The surface this binder covered was a run of loops near the N-terminus of a transferase, with a neighbouring loop from a little further along the chain. It offered a mix of hydrophobic side chains, polar groups and exposed backbone. The binder was a nanobody of 115 residues, numbered here sequentially and not by an antibody scheme.

The target sequence: MDIFIHHTAEISSEAKIGKGTKIWNDTQVREDCVIGKNCIIGKGVYIDKGVKIGDNCKIQNYACIYKGTNIGNGVFVGPHVVFANDKNPRAIKKSGQLKSESDWKIGQTKIKYGAAIGAGSIILPNVIIGKFSMIGAGSIVTKNVKDYATVFGNPAVERVVQKNKAKCRKK

The starting nanobody: EVQLVESGGGLVQAGESLRLSCAASGSSISKYNAGWYRQPPGKQREGVAAIFNNGVISYAESVKGRFAISKANAKNTVYLQMNSLRPEDTAVYYCKVSDFGIKYWGQGTQVTVSS

Computed backbone of the complex, before any changes:
């Protein structure tokens, strides 16, 4: 399948986009990004420099994927999800001058195979979201999420351990 | 630094064709995305066509099937073939080349389509 990129999208020449991927209106893809095959990237999505996104992902409208985020294969990212990358954000140094990129440390966040992140969720820096896990809509994820876990709320906590019939287990 | 000069505009009758050229100088545009925009009389500038550096091409719905964008890297030139022109295609046409955070625009060429 061919790549589709809406003519309003802003795609860096340094970005790599896999076969079959569709990128919709007003989406911005920064330099050194890698987006895998057969992804659907909605409108108004921001994909920051160096972000890696695997194959068969759905990234819904207006998701913000900041530097330091690594998304595996088969991941669903609901609309308006934000992957934060600065644990202690401030606009200015103690001097009152604007902080530069050298003035803070980028958090690292990994989203494993088949995870699903519900609409409007905020993923704090330095978390690992386990494979086939489910993040309920509007959740604030502050800690790692185990494989196959379902978490909700602010802060997101595990609610139900999946039983041995769930689609996520595939057995 | 890239400078862009559009040419090929003019007055034509509805149903006719025009080919716009956008000659780039200063640096190669081979790695840049390229596009055409237009500003109809009394309206805001709107996107018409884009060709991305990976070869992907996209058009505004109003011109799909009638216009064709191309980029000749050996000639450092972007083209817009405009077929089956309509009075509503009347506009100043602008060439753009870009990479994220960097944009270069031409000064525009007038296209006028009479009925």

At the outset, the nanobody's CDR2 lay along the target from Ile3 to Ser13. From CDR1, Asn33 hydrogen-bonded to the backbone of target Ile11. From CDR3, Asp99 held target Ser13, Phe100 rested against target Ser12, Gln28 and Arg30, and Lys103 formed a salt bridge with target Glu10.

Every structure here was computed, and every effect on binding was a model's judgement of a predicted interface, with nothing measured. Each trial made substitutions in the nanobody and was compared with the best design so far, which we will call the reference.

The first trial, F52W, was predicted to weaken binding sharply. Phe52 in CDR2 had nestled against Ile5, His7 and Ile11 of the target, and with tryptophan the model could not place the nanobody with confidence. Both side chains are aromatic, so the likely trouble was the size or shape of the indole.

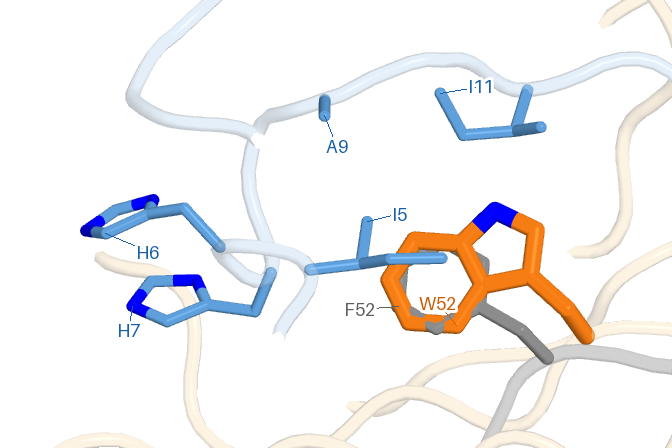
F52W is shown beside target Ile5, His7 and Ile11, with the old side chain gray, the new one orange and the target's residues blue. These views use one predicted model apiece and draw its polar contacts as dashes; the discussion ignores those that don't recur across predictions.

With D99L, in trial 2, the nanobody was far less likely to bind, by the model. Asp99 had hydrogen-bonded to both the backbone and the side chain of target Ser13. Leucine has a similar size but no polar atoms in its side chain, which may explain why no reliable pose remained.

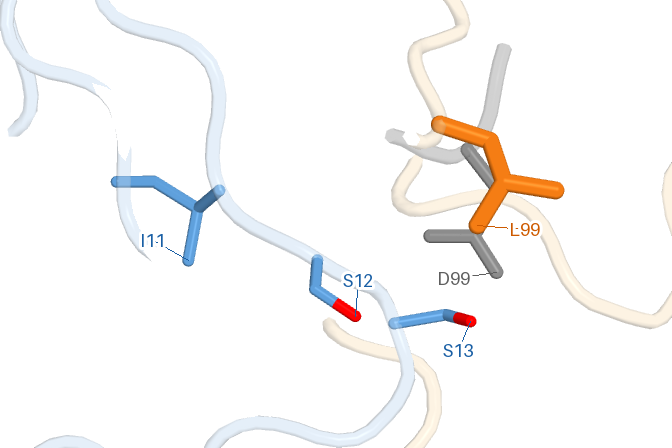
D99L is shown with target Ile11, Ser12 and Ser13.

Trial 3 brought N53T, which was expected to enhance affinity. This CDR2 position leaned on target Ser13 both before and after, while the nanobody's Val56 lost touch with target Phe4. The contacts did not explain the gain. Thr53 was carried forward in the new reference.

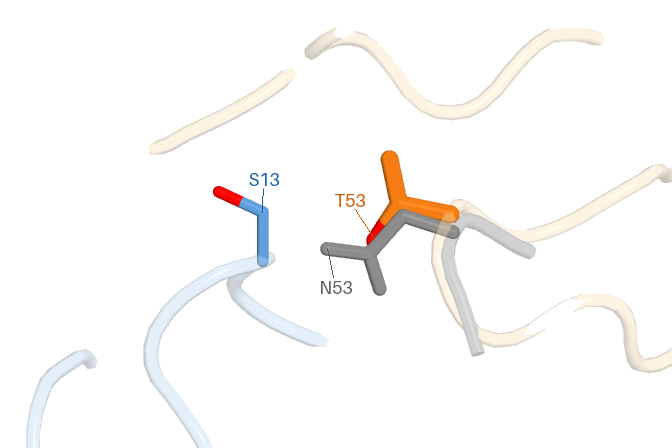
N53T is shown next to target Ser13.

Trial 4 combined V56I and Y59D in CDR2, and the variant was expected to be a much weaker binder. Val56 had sat against target Ile3 and Ile5, while the backbone of Tyr59 hydrogen-bonded to target His7. The variant had no dependable pose. Isoleucine may have crowded the contact, or aspartate may have unsettled the strand, and the two could not be separated.

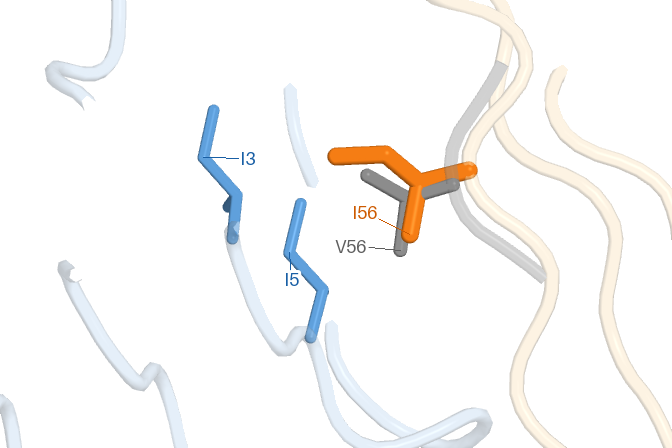
V56I is shown with target Ile3 and Ile5.

In trial 5, D99Y and F100L together were predicted to weaken binding greatly, and the pose became uncertain. In the reference, Asp99 bonded to target Ser13 and Phe100 touched target Ser12. A long tyrosine could hardly reproduce the short reach of aspartate, though the leucine may have contributed too.

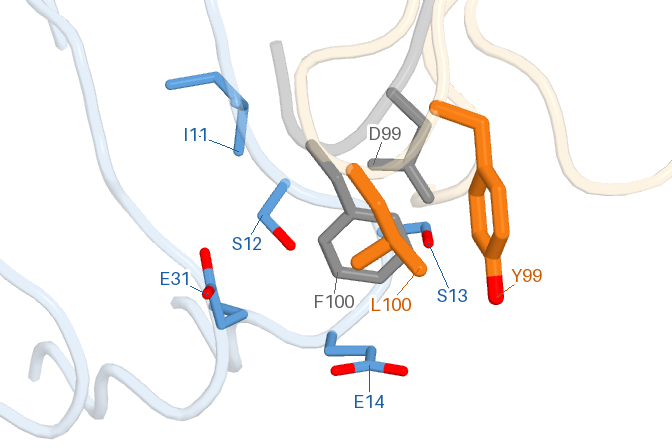
D99Y and F100L are laid onto the reference's pose near target Ser12, Ser13 and Glu14.

S58T, the substitution in trial 6, was expected to reduce affinity steeply. Ser58 in CDR2 had hydrogen-bonded to the target backbone at Ile5 and His7 and lain against His6 and His7. Threonine kept the hydroxyl, yet the model found no convincing pose. Perhaps a branch so near the main chain fitted poorly there.

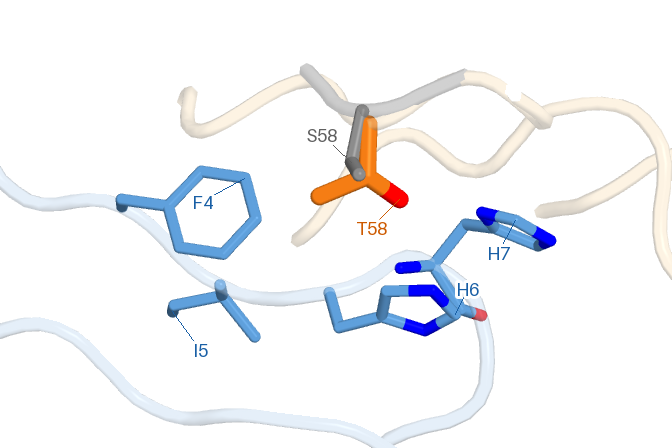
S58T is laid onto the reference's pose beside target Phe4 through His7.

Trial 7 paired K31R with S58W, and the result was expected to be a stronger binder. In CDR1, Lys31 had only grazed target Ser13, whereas Arg31 hydrogen-bonded to it through its own backbone. Trp58 gave up the serine's hydrogen bonds and settled against target Phe4 and His7. The nanobody's framework residue Tyr37 also came to touch and hydrogen-bond with His7.

Plausibly, aromatic packing made up for the lost bonds, and position 58 evidently had room for a large side chain of suitable shape. Neither substitution was tried alone, so they shared the credit, and both entered the reference.

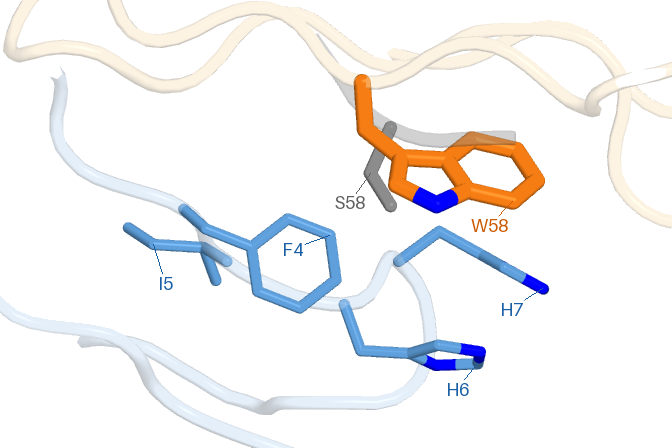
S58W is shown with target Phe4, Ile5, His6 and His7.

V56E and F100R, in trial 8, left the nanobody much less likely to bind, by the model, with no settled pose. Val56 had been against target Ile3 and Ile5, and Phe100 now touched target Glu10, Ser12, Gln28 and Arg30. A glutamate beside isoleucines might be costly, as might an arginine near the target's Arg30.

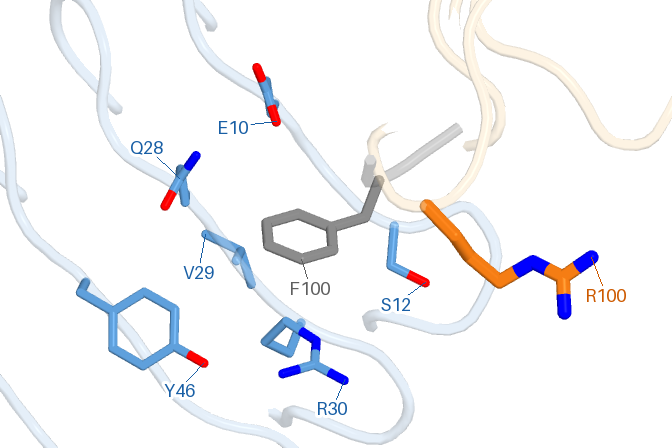
F100R is laid onto the reference's pose among target Glu10, Ser12, Gln28 and Arg30.

For trial 9, R31L with G101H, the prediction was a large loss of affinity. Arg31 had bonded to target Ser13 through its backbone, and Gly101 in CDR3 had only brushed target Glu10. Leucine could in principle make the same backbone bond, so these contacts did not account for the loss of a reliable pose.

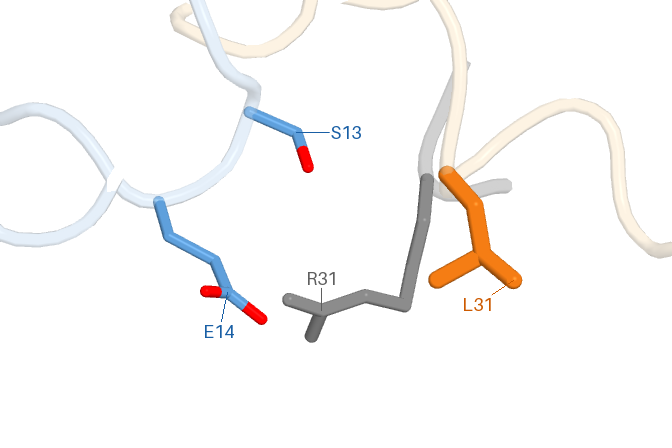
R31L is laid onto the reference's pose near target Ser13 and Glu14.

Trial 10 introduced F52R and G101N, which were predicted to weaken binding severely. Phe52 had been resting on target Ile5 and Ile11, with Gly101 at the fringe of target Glu10. The model could not dock the variant confidently. A charge against those isoleucines was a likely burden, although losing the flexible glycine could also have mattered.

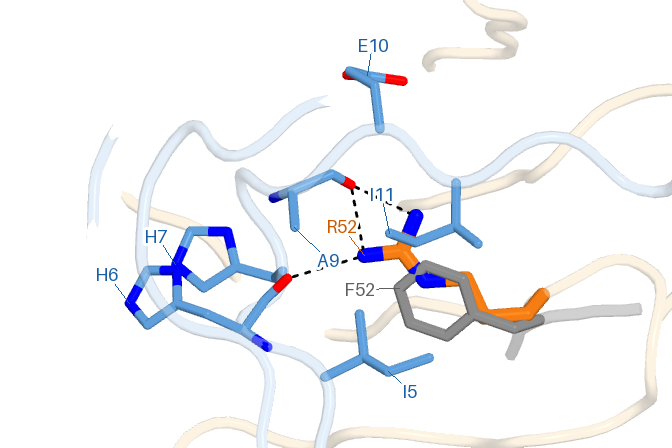
F52R is shown with target Ile5, His7, Glu10 and Ile11.

The G55D and D99S variant of trial 11 was expected to be a far weaker binder, and its placement was uncertain. Gly55 in CDR2 had made no lasting contact with the target, while Asp99 had anchored target Ser13. Serine may have been too short to keep those hydrogen bonds, or CDR2 may have needed its glycine to turn.

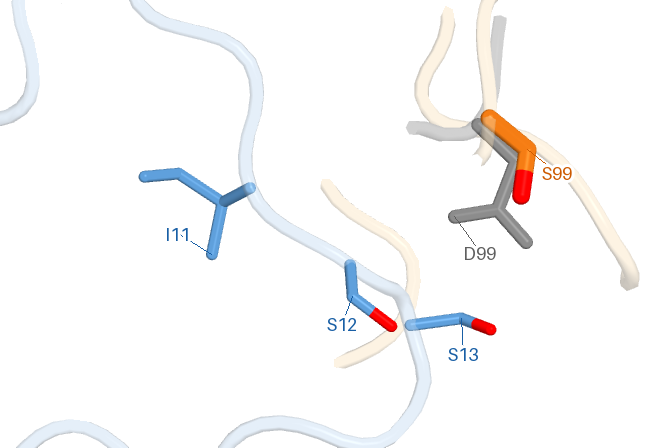
D99S is shown with target Ile11, Ser12 and Ser13.

Trial 12 combined D99N and F100V, and was expected to enhance affinity greatly. Asn99 kept the aspartate's hydrogen bonds to the backbone and side chain of target Ser13. Val100 still met target Glu10, Ser12 and Gln28 but no longer reached Arg30, and the salt bridge from the nanobody's Lys103 to target Glu10 disappeared.

So the prediction improved even as contacts were lost. Perhaps a neutral amide sat more comfortably near target Glu10 and Glu14, or the compact valine let CDR3 seat better. The two effects could not be disentangled, and both substitutions passed into the reference.

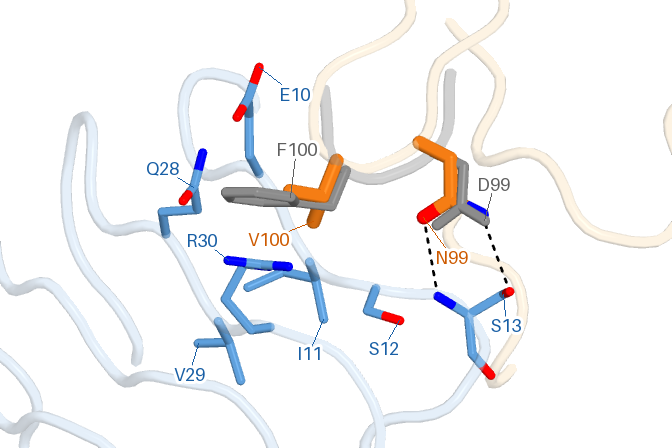
D99N and F100V are shown with target Glu10, Ser12, Ser13, Gln28 and Arg30.

F52L, on its own in trial 13, was predicted to weaken binding drastically. Phe52 had still been lying on target Ile5 and Ile11, and leucine gave no trustworthy pose. Taken with the tryptophan result, this suggested that hydrophobicity was not enough and that the site suited the dimensions of a phenyl ring.

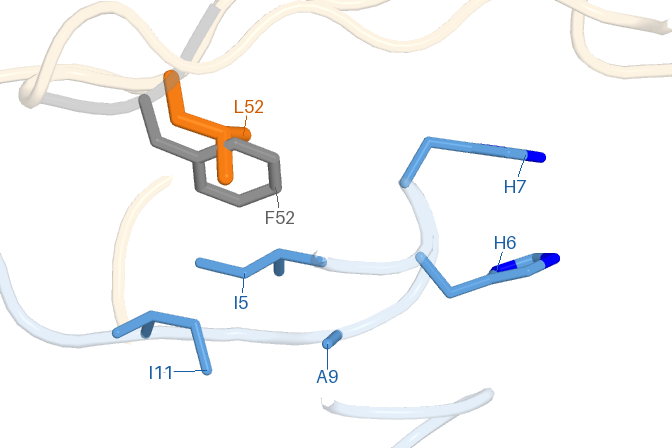
F52L is shown beside target Ile5, His7 and Ile11.

Trial 14 made N33L and V100G, and the nanobody became far less likely to bind, by the model. Asn33 had hydrogen-bonded to the backbone of target Ile11, and Val100 had fitted against target Glu10, Ser12 and Gln28. Leucine removed the amide and glycine removed the packing side chain, and either could have cost the model its confidence in the pose.

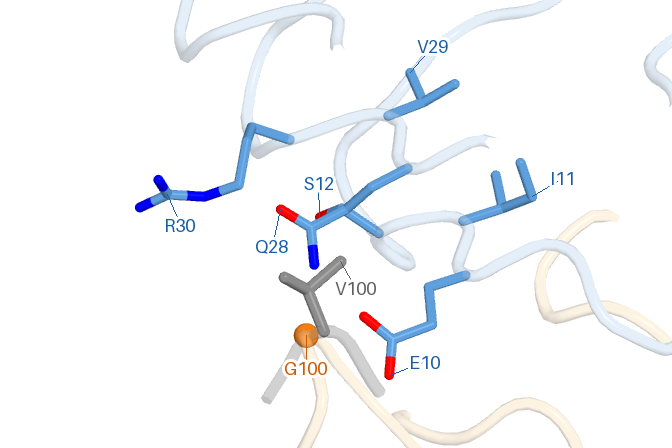
V100G is laid onto the reference's pose near target Glu10, Ser12 and Gln28.

In trial 15, W58Q and V100G were expected to reduce affinity heavily, again without a secure pose. Trp58 had covered target Phe4 and His7, and glutamine offered no ring to take its place. Because the valine's contacts with target Glu10, Ser12 and Gln28 were stripped away too, the blame could not be assigned.

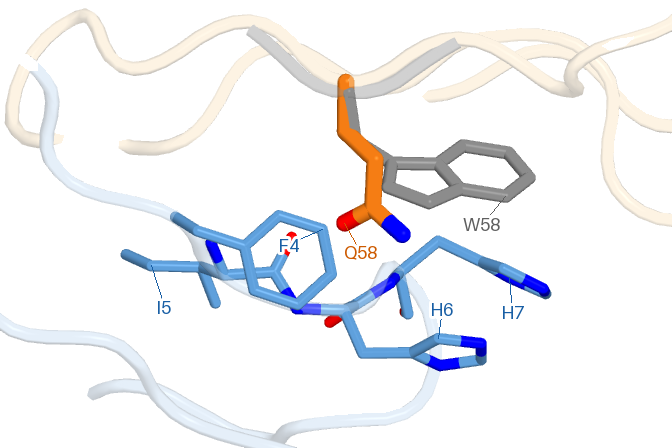
W58Q is laid onto the reference's pose beside target Phe4 through His7.

R31Q with F52I, in trial 16, gave what was expected to be a much weaker binder. In this reference Arg31 formed a salt bridge with target Glu14, which neutral glutamine could not supply. Isoleucine also replaced the ring that had lain on target Ile5 and Ile11. The variant had no reliable pose, in keeping with the other changes at position 52, though the lost charge may have added to it.

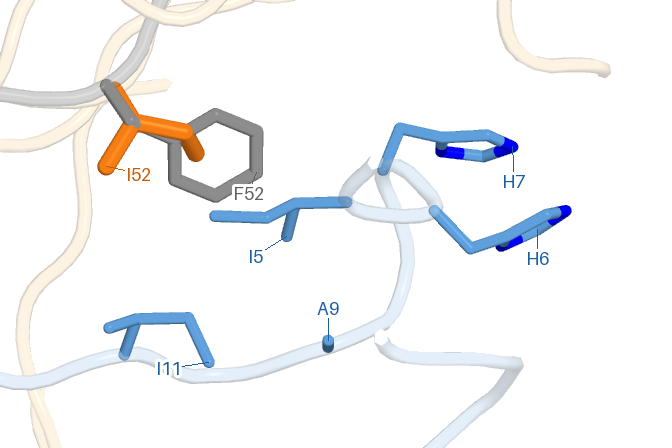
F52I is shown beside target Ile5, His7 and Ile11.

Trial 17 tested K96L and G101S, which were predicted to weaken binding by a wide margin. Lys96 had no steady hold on the target and Gly101 only skimmed target Glu10, so direct contacts did not explain why the pose became uncertain. These residues may instead have helped to shape CDR3.

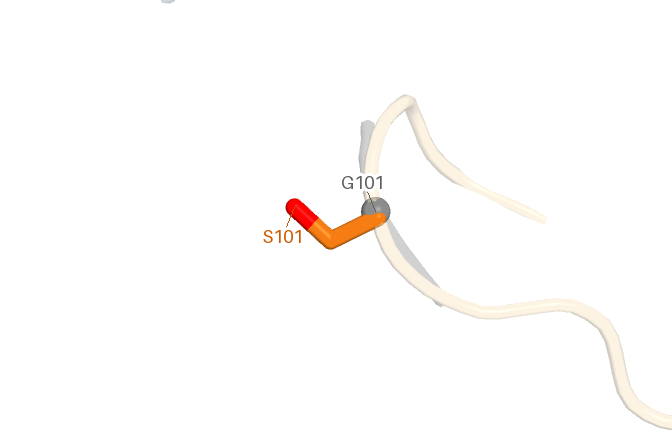
G101S is laid onto the reference's pose, with no target residue close enough to be drawn.

The best design overall was therefore the one from trial 12, carrying K31R, N53T, S58W, D99N and F100V. Its interface was modelled with confidence, and it was expected to be a far stronger binder than the starting nanobody.

Its sequence: EVQLVESGGGLVQAGESLRLSCAASGSSISRYNAGWYRQPPGKQREGVAAIFTNGVIWYAESVKGRFAISKANAKNTVYLQMNSLRPEDTAVYYCKVSNVGIKYWGQGTQVTVSS

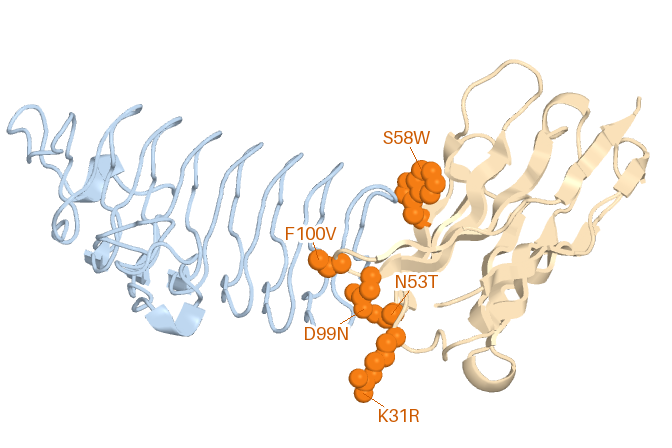
The whole final complex is shown with the target pale blue, the binder pale orange and the side chains that differ from the start as orange spheres.

What, then, did this target want from a binder? Along the target's N-terminal stretch, the predictions favored hydrophobic packing of a particular shape: the nanobody's Phe52 on Ile5 and Ile11, its Val56 on Ile3 and Ile5, and its Trp58 on Phe4 and His7. The nanobody's Tyr37 and Ala50 completed the surround of His7.

Further along, they favored well-placed polar groups, with Asn33 at the backbone of target Ile11, an aspartate-sized hydrogen-bonding side chain at position 99 for target Ser13, and a positive Arg31 near target Glu14. Thr53 beside target Ser13 was preferred to asparagine. The best prediction paired Asn99 with a compact Val100 against target Glu10, Ser12 and Gln28.

The clearest things to avoid, by the model, were tryptophan or leucine at position 52, threonine in place of Ser58, and leucine at position 99. On the less certain evidence of paired substitutions, the predictions also argued against charges on the isoleucine patch, against removing the side chain at position 100, and against replacing Gly101, however little of the target it touched.